Client: The target is the aldehyde-activating protein from Gammaproteobacteria.

Target sequence: MNYSSTCSCGKVAIKISLPKNIEEYEPRACDCDFCMARSLSYLSDSNGQLKVYHSSELEPFKQGSEQASFWQCSSCHDLVVVTCEIDNHTKGAINARMFEKQYNLKPAVSVSPKTLAPEEKLNRWNTVWLKVEFCD

Starting nanobody: EVQLVESGGGLVQPGGSLRLSCAASDYTSSTLAMGWYRQAPGKGREFVAAIFKGGLLVYADSVKGRFTISRDNSKNTVYLQMNSLRAEDTAVYYCAAFVRIRRYTEYWGQGTQVTVSS

Predicted complex (target, then binder):
């Protein structure tokens, strides 16, 4: 099942392929200070794929343990996707806010990835995150 | 340099239709996206619809199902078919092109007025 959306200013678009209906997923809300302050939650599926269009307009930054990159639109500052590099592959999770206006998403569930060792975080992300392709 | 020329705006009754056109002087593989934005009096400019490199079409939620963006590559022209127009669609509509050759550049048309009124 394919879904598309943009950041608020329309300059960055995404297309996500999910094996299930998007409304069946429970967004995951990280309990770190950064994610809580912005009310961030994420969608992913290891059997899904994410394509990011006009990705040259995304600016990366790091937070917390600096293992993952956070990508925001340089114009409207919407957070679009969070990624990490695993074995020369880009894996990531989409900001659930990208779809909350279009779909009735389930309530987010709290998760505490900060309690995991760095290697444990990478293993978790590899098993739950999407394959990500940055398109231009 | 890319020049964008919009046309097709006008006055229409609620429920009516208009087709906007945006002729681009240059339409290259360096064009990342082209699309439509609108600005109502006293409001900020808002995204309406875009076509991205590779053919992905995207729409703002407020226009999805009523507006259709399309492109004619032979004429270097992007269209916005607007159906089921409502009073809240009244705005100046701008064509935009987002291009990266050596650096990122935004090109904007001068705008065309769309008025939906009884």
């Amino acid at each position: 099942m394919n879904y598309s959306s943009t950041c608020s200013c329309g300059k960055v678009a995404i297309k996500i392929s999910l094996p299930k209906n998007i409304e069946e997923y429970e967004p995951r809300a990280c309990d770190c200070d950064f994610c809580m302050a912005r009310s961030l939650s994420y969608l992913s599926d290891s059997n899904g794929q994410l394509k990011v269009y006009h990705s040259s307009e995304l600016e990366p930054f790091k937070q917390g343990s600096e293992q993952a990159s956070f990508w925001q639109c340089s114009s409207c500052h919407d957070l679009v996707v969070v990624t990490c590099e695993i074995d020369n592959h880009t894996k990531g999770a989409i900001n659930a806010r990208m779809f909350e206006k279009q779909y009735n998403l389930k309530p987010a569930v709290s998760v505490s990835p900060k309690t995991l060792a760095p290697e444990e975080k990478l293993n978790r992300w590899n098993t739950v995150w999407l394959k990500v392709e940055f398109c231009d | 340099e890319v020049q964008l020329v919009e046309s097709g705006g006008g006055l229409v009754q609620p429920g009516g239709s208009l087709r906007l056109s945006c002729a681009a002087s240059d339409y290259t593989s360096s064009t990342l996206a082209m699309g439509w934005y609108r600005q109502a009096p006293g409001k900020g400019r808002e995204f309406v619809a875009a076509i991205f490199k590779g053919g992905l079409l995207v729409y703002a939620d407020s226009v999805k199902g009523r507006f259709t963006i399309s492109r004619d590559n032979s004429k270097n022209t992007v269209y916005l078919q607007m159906n089921s127009l409502r009073a809240e669609d009244t705005a100046v509509y701008y064509c935009a092109a987002f291009v990266r050759i050596r650096r990122y550049t935004e090109y904007w048309g001068q705008g065309t007025q769309v008025t939906v009124s009884s």

Consultant: Every structure and binding outcome here is a computed prediction, not a measurement.

Client: Numbering each chain sequentially, the first design changes the binder's Met34 to Ile, Phe52 to Tyr and Arg100 to Lys. Met34 in CDR1 has no stable contact, Phe52 in CDR2 lies against target Lys11, Ala13, Tyr53 and His54, and Arg100 in CDR3 touches target Ser56. Does this cost us any binding?

Consultant: No, predicted binding improves greatly, and this becomes the working design. Tyr52 hydrogen-bonds to the target backbone at Gly10, Lys11 and Val12 and rests against target Ala13, Tyr53, His54 and Ser55. Ile34 and Lys100 make no lasting contact. The added hydroxyl plausibly anchors the ring to the backbone, though the combined edits prevent crediting it alone.

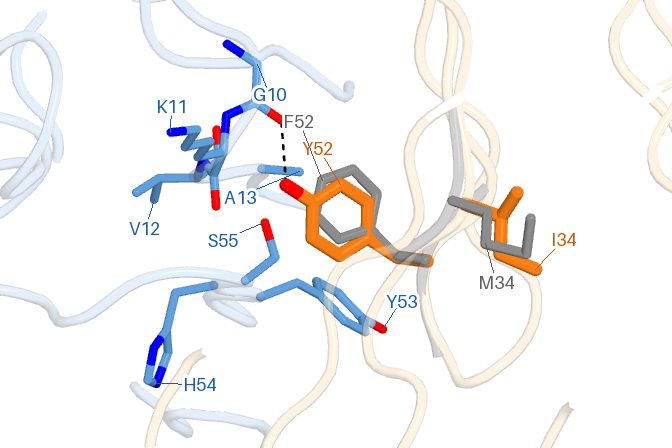
Phe52 to Tyr and Met34 to Ile, with old side chains gray, new ones orange, and target residues, including Gly10, Lys11 and Val12, blue. In every panel, a dashed line is a polar contact in that particular model; the discussion ignores those that don't recur across predictions.

Client: Next are Leu32 to Asn, Tyr104 to Leu and Glu106 to Asp. Leu32 in CDR1 touches target Ser55 and Asp136. In CDR3, Tyr104 hydrogen-bonds to target His54 and lies along Ser55 through Glu57, while Glu106 forms a salt bridge with target Lys11. Stronger binder, weaker binder or no change?

Consultant: Much weaker, by prediction. Asp106 keeps the salt bridge and Asn32 makes a backbone hydrogen bond with target His54, but Leu104 only touches target Lys11 and Glu57. Binder Tyr52 also loses its bonds to target Lys11 and Val12, suggesting that the interface shifts.

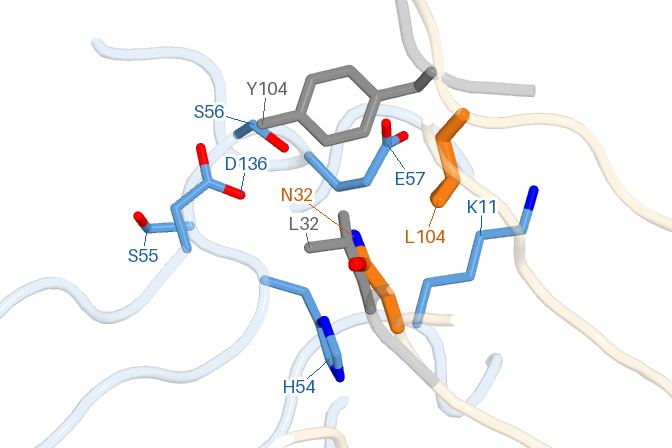
Tyr104 to Leu and Leu32 to Asn, with target Lys11, His54, Glu57 and Asp136.

Client: Give a verdict on Glu106 to Ala alone, replacing the partner of target Lys11: tighter, looser or the same?

Consultant: Far looser in the prediction, with no reliable bound arrangement. Alanine has neither the charge nor the reach to pair with lysine, so the salt bridge appears important.

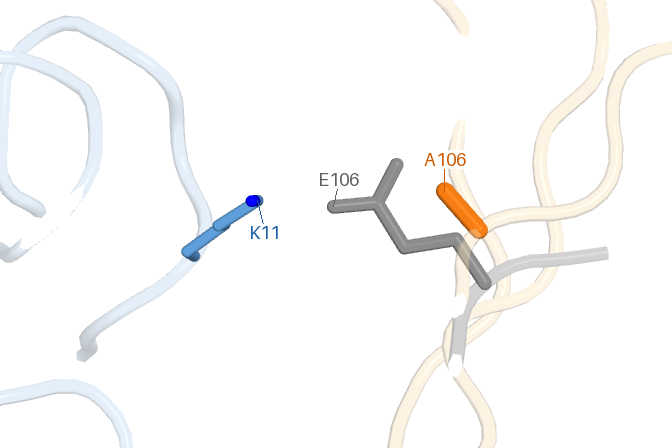
Glu106 to Ala, with target Lys11.

Client: In CDR2, take Lys53 to Trp, Leu56 to Tyr and Val58 to Ala. Binder Lys53 grazes target Tyr53 and Asp136, Leu56 meets target Lys15 and Tyr53, and Val58 meets target Thr6. Is there a cost?

Consultant: Yes, a large predicted loss, and the binder's placement is too uncertain to read contacts. The larger rings may crowd the target while alanine leaves a gap, but these effects cannot be separated here.

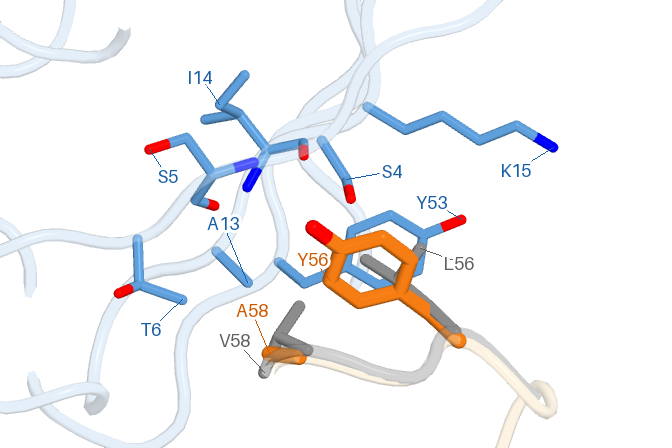
Leu56 to Tyr and Val58 to Ala, overlaid on the working design's pose, with target Thr6, Lys15 and Tyr53.

Client: How would you sort Leu32 to Gln, at the contact with target Ser55 and Asp136: stronger, weaker or unchanged?

Consultant: Much weaker, as modelled. Gln32 touches target His54 instead, binder Phe47 leaves target Cys9, and Tyr52 again loses its bonds to target Lys11 and Val12. A longer, polar side chain here seems to disturb how the rest of the binder sits.

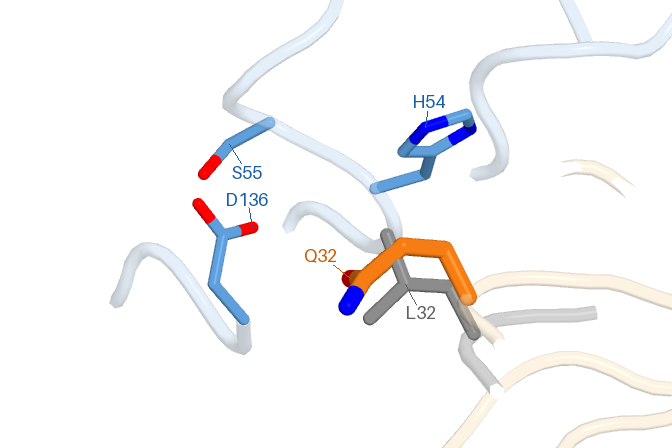
Leu32 to Gln, with target His54, Ser55 and Asp136.

Client: Consider Leu32 to Tyr, Leu57 to Phe and Tyr104 to Trp. Leu32 meets target Ser55 and Asp136, Leu57 in CDR2 skims target Ser4, and Tyr104 follows the target from His54 through Glu57. Tighter, looser or the same?

Consultant: Predicted binding is far looser. Tyr32 makes a backbone hydrogen bond with target His54, Phe57 still skims target Ser4, and Trp104 hydrogen-bonds to target Ser56 rather than His54. Binder Phe47 and Tyr52 suffer the same losses as with Gln32, so replacing Leu32 may be part of the trouble.

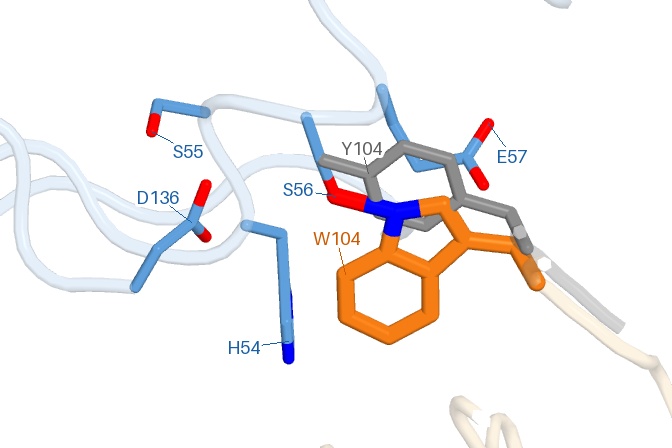
Tyr104 to Trp, with target His54, Ser55, Ser56 and Glu57.

Client: Do Tyr52 to His, Leu57 to Ile and Thr105 to Val cost anything? Tyr52 bonds to the target backbone from Gly10 through Val12, Leu57 brushes target Ser4, and Thr105 in CDR3 has no regular partner.

Consultant: Yes, computed binding drops sharply. Of those backbone bonds, His52 keeps only that to target Gly10, while Ile57 and Val105 make no stable contact. Histidine is probably too short to stand in for tyrosine, although the other edits may contribute.

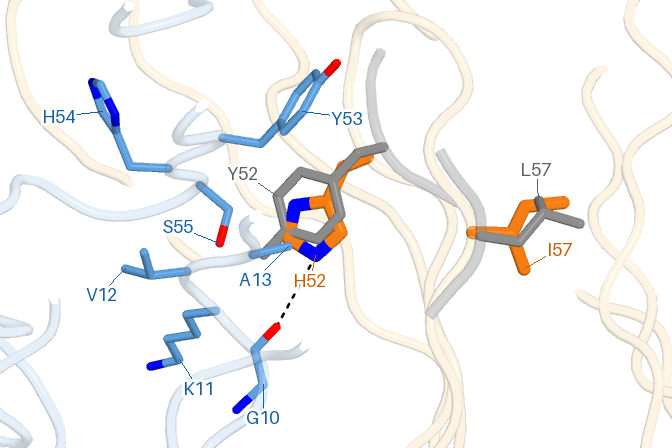
Tyr52 to His and Leu57 to Ile, with target Gly10, Lys11, Val12 and Tyr53.

Client: Now Tyr52 to Asn, Leu56 to Phe and Phe98 to Leu. Tyr52 holds that same backbone stretch, Leu56 touches target Lys15 and Tyr53, and Phe98 in CDR3 rests on target Lys11 and Ser55. Stronger, weaker or no change?

Consultant: A much weaker binder is predicted, without a dependable placement. Losing the rings at binder positions 52 and 98 could leave gaps, and adding one at 56 could cause crowding.

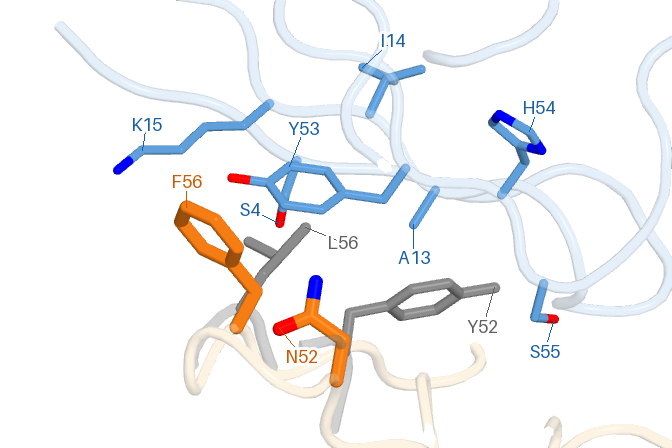
Tyr52 to Asn and Leu56 to Phe, overlaid on the working design's pose, with target Ala13, Lys15 and Tyr53.

Client: What is the verdict on Leu57 to Glu, where the leucine hardly reaches target Ser4?

Consultant: Tighter, by prediction, and the edit joins the working design. Glu57 still only grazes target Ser4, and Tyr52 loses its bond to target Val12, so the contacts do not explain the gain. That particular bond is apparently dispensable.

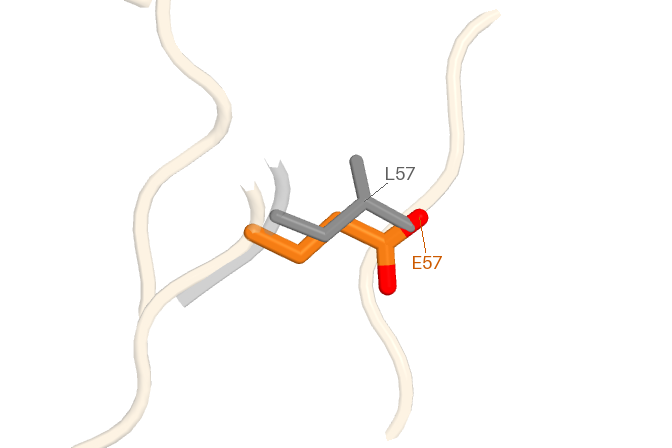
Leu57 to Glu, with no target residue close enough to be drawn.

Client: In this working design, Leu32 leans on target Ser55. Does Leu32 to Phe cost us binding?

Consultant: Yes, the expected loss is large, and no trustworthy bound structure emerges. Since polar glutamine and hydrophobic phenylalanine both fare poorly, leucine's size and branched shape probably matter beyond its hydrophobicity.

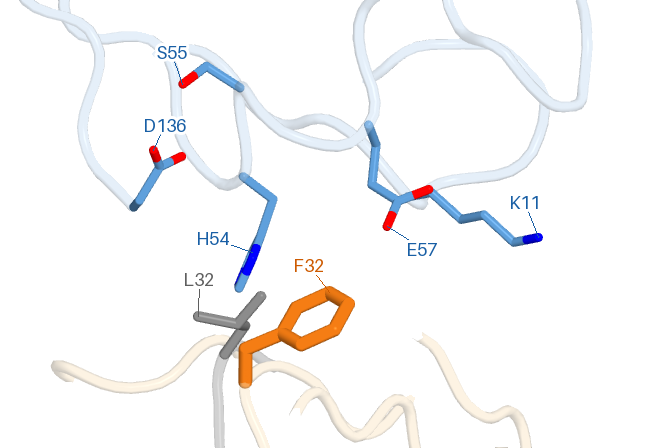
Leu32 to Phe, with target His54, Ser55 and Asp136.

Client: Where do Tyr52 to Asp, Val58 to Asp and Tyr104 to His fall: stronger, weaker or unchanged? Tyr52 now bonds to target Gly10 and Lys11, Val58 touches target Thr6 and Ala13, and Tyr104 bonds to target His54.

Consultant: Far weaker in the prediction, with the binder's position unresolved. Burying aspartates means stripping water from their charges, and histidine covers less surface than tyrosine. Either could contribute.

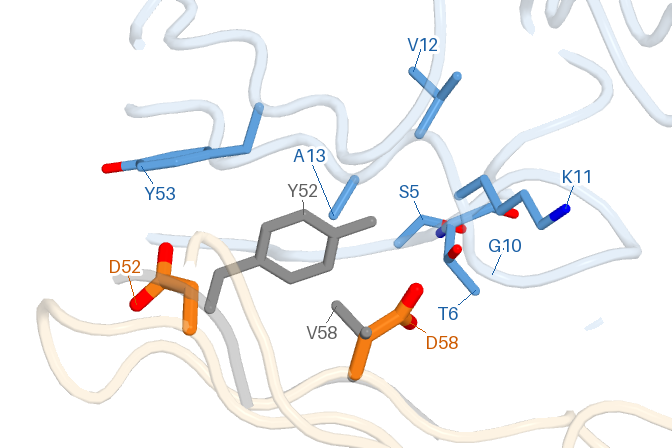
Tyr52 to Asp and Val58 to Asp, overlaid on the working design's pose, with target Thr6, Gly10, Lys11 and Ala13.

Client: Tyr59 to Asn replaces a CDR2 residue that just brushes target Thr6. Tighter, looser or the same?

Consultant: About the same, as computed, so the working design keeps Tyr59. Asn59 has no lasting contact. Among other shifts, Tyr52 loses its bond to target Lys11 while binder Asp61 gains contact with target Gln102. The ring at 59 seems to contribute little.

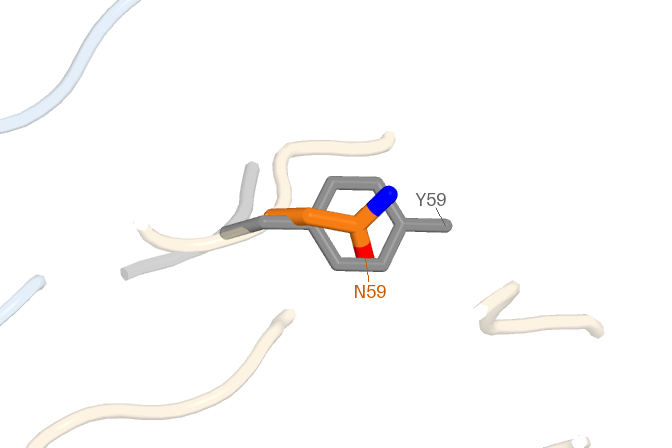
Tyr59 to Asn, with no target residue near enough to be drawn.

Client: Leu56 sits against target Tyr53. Do we lose anything with Leu56 to Tyr alone?

Consultant: Yes, a great deal of predicted binding, and no convincing placement remains. This edit is harmful even without its earlier companions, perhaps because the space beside target Tyr53 suits leucine better than a long, rigid ring.

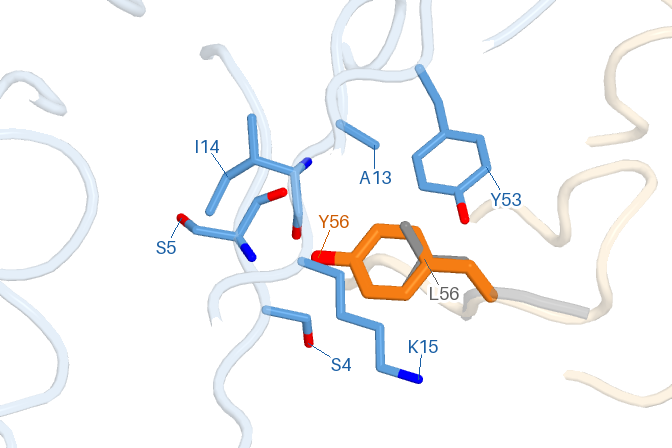
Leu56 to Tyr, overlaid on the working design's pose, with target Ala13, Lys15 and Tyr53.

Client: Sort Phe98 to Tyr, where the ring lies against target Lys11 and Ser55: stronger, weaker or no change?

Consultant: Weaker, by prediction. Tyr98 touches the same residues, so the contacts offer no explanation. The hydroxyl may give up water without finding a partner.

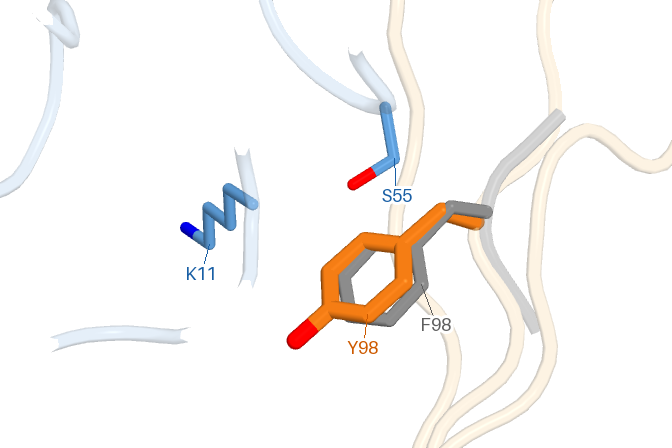
Phe98 to Tyr, with target Lys11 and Ser55.

Client: And the verdict on Leu32 to Phe, Phe98 to Tyr and Tyr104 to Leu together? The old residues all touch target Ser55, and Tyr104 also bonds to target His54.

Consultant: Much looser as modelled, with no arrangement reliable enough to interpret. The edits at 32 and 98 are each unfavorable alone, so this says little about Leu104, although it cannot supply tyrosine's hydroxyl.

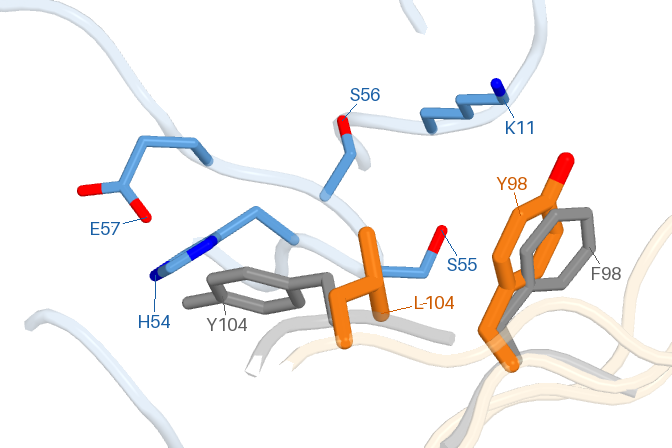
Tyr104 to Leu and Phe98 to Tyr, overlaid on the working design's pose, with target Lys11, His54 and Ser55.

Client: Does Phe98 to Leu by itself cost us anything at the contact with target Lys11 and Ser55?

Consultant: Yes, predicted binding falls steeply, and the bound geometry is uncertain. Tyrosine preserves the contacts and does less harm, suggesting that this spot needs a broad, flat ring, preferably without a hydroxyl.

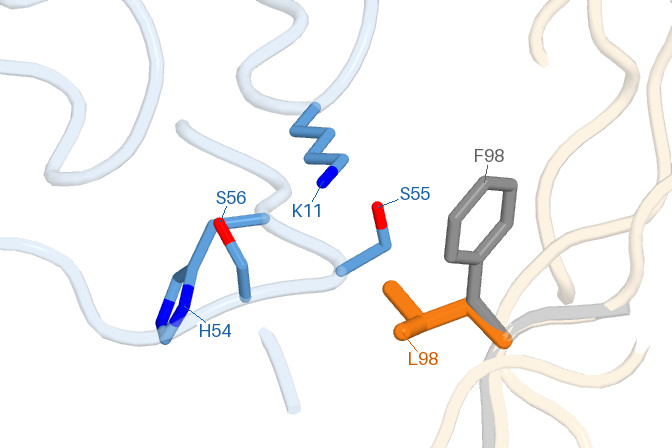
Phe98 to Leu, overlaid on the working design's pose, with target Lys11, His54 and Ser55.

Client: Take Val58 to Ile, Phe98 to Leu and Glu106 to Asp. Val58 meets target Thr6 and Ala13, Phe98 meets target Lys11 and Ser55, and Glu106 pairs with that lysine. Stronger, weaker or unchanged?

Consultant: Much weaker in the prediction, with no settled placement. Leu98 could account for that alone, leaving the effects of the bulkier Ile58 and shorter Asp106 unknown.

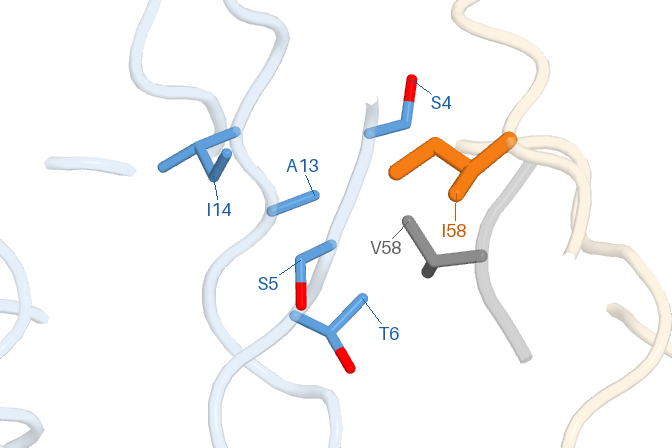
Val58 to Ile, with target Ser5, Thr6 and Ala13.

Client: Which design comes out best overall?

Consultant: The one carrying Met34 to Ile, Phe52 to Tyr, Leu57 to Glu and Arg100 to Lys. It is predicted to bind far better than the start, with a confidently modelled interface.

Its sequence: EVQLVESGGGLVQPGGSLRLSCAASDYTSSTLAIGWYRQAPGKGREFVAAIYKGGLEVYADSVKGRFTISRDNSKNTVYLQMNSLRAEDTAVYYCAAFVKIRRYTEYWGQGTQVTVSS

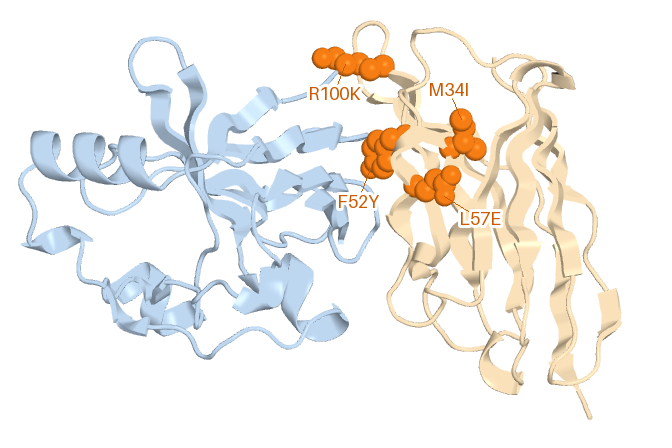
The whole final complex, with the target pale blue, the binder pale orange and side chains that differ from the start as orange spheres.

Client: So what does this target want from a binder?

Consultant: The predictions favor a binder that holds both the target's Cys9 to Ala13 stretch and its Tyr53 to Glu57 stretch. Tyrosine at binder position 52 spans them, combining ring packing with backbone hydrogen bonds, and tyrosine at 104 lies along the second, though neither position is edited alone. Single edits support phenylalanine at 98, leucine at 32 and 56, and an acidic side chain at 106 to pair with target Lys11.

Binder Val58 adds compact packing against target Thr6 and Ala13. In the framework, Tyr37 and Phe47 meet the target around Cys9, while Asp61 and Lys64 reach target Lys101 and Gln102, with alternatives untested. At the binder's margin, glutamate is favored over leucine at 57 for unclear reasons, and 59 tolerates asparagine.

The predictions argue against replacing the leucines at 32 and 56 with aromatics, putting a polar side chain at 32, removing the ring or adding a hydroxyl at 98, and removing the charge at 106. Less directly, they also discourage shrinking the tyrosines at 52 and 104.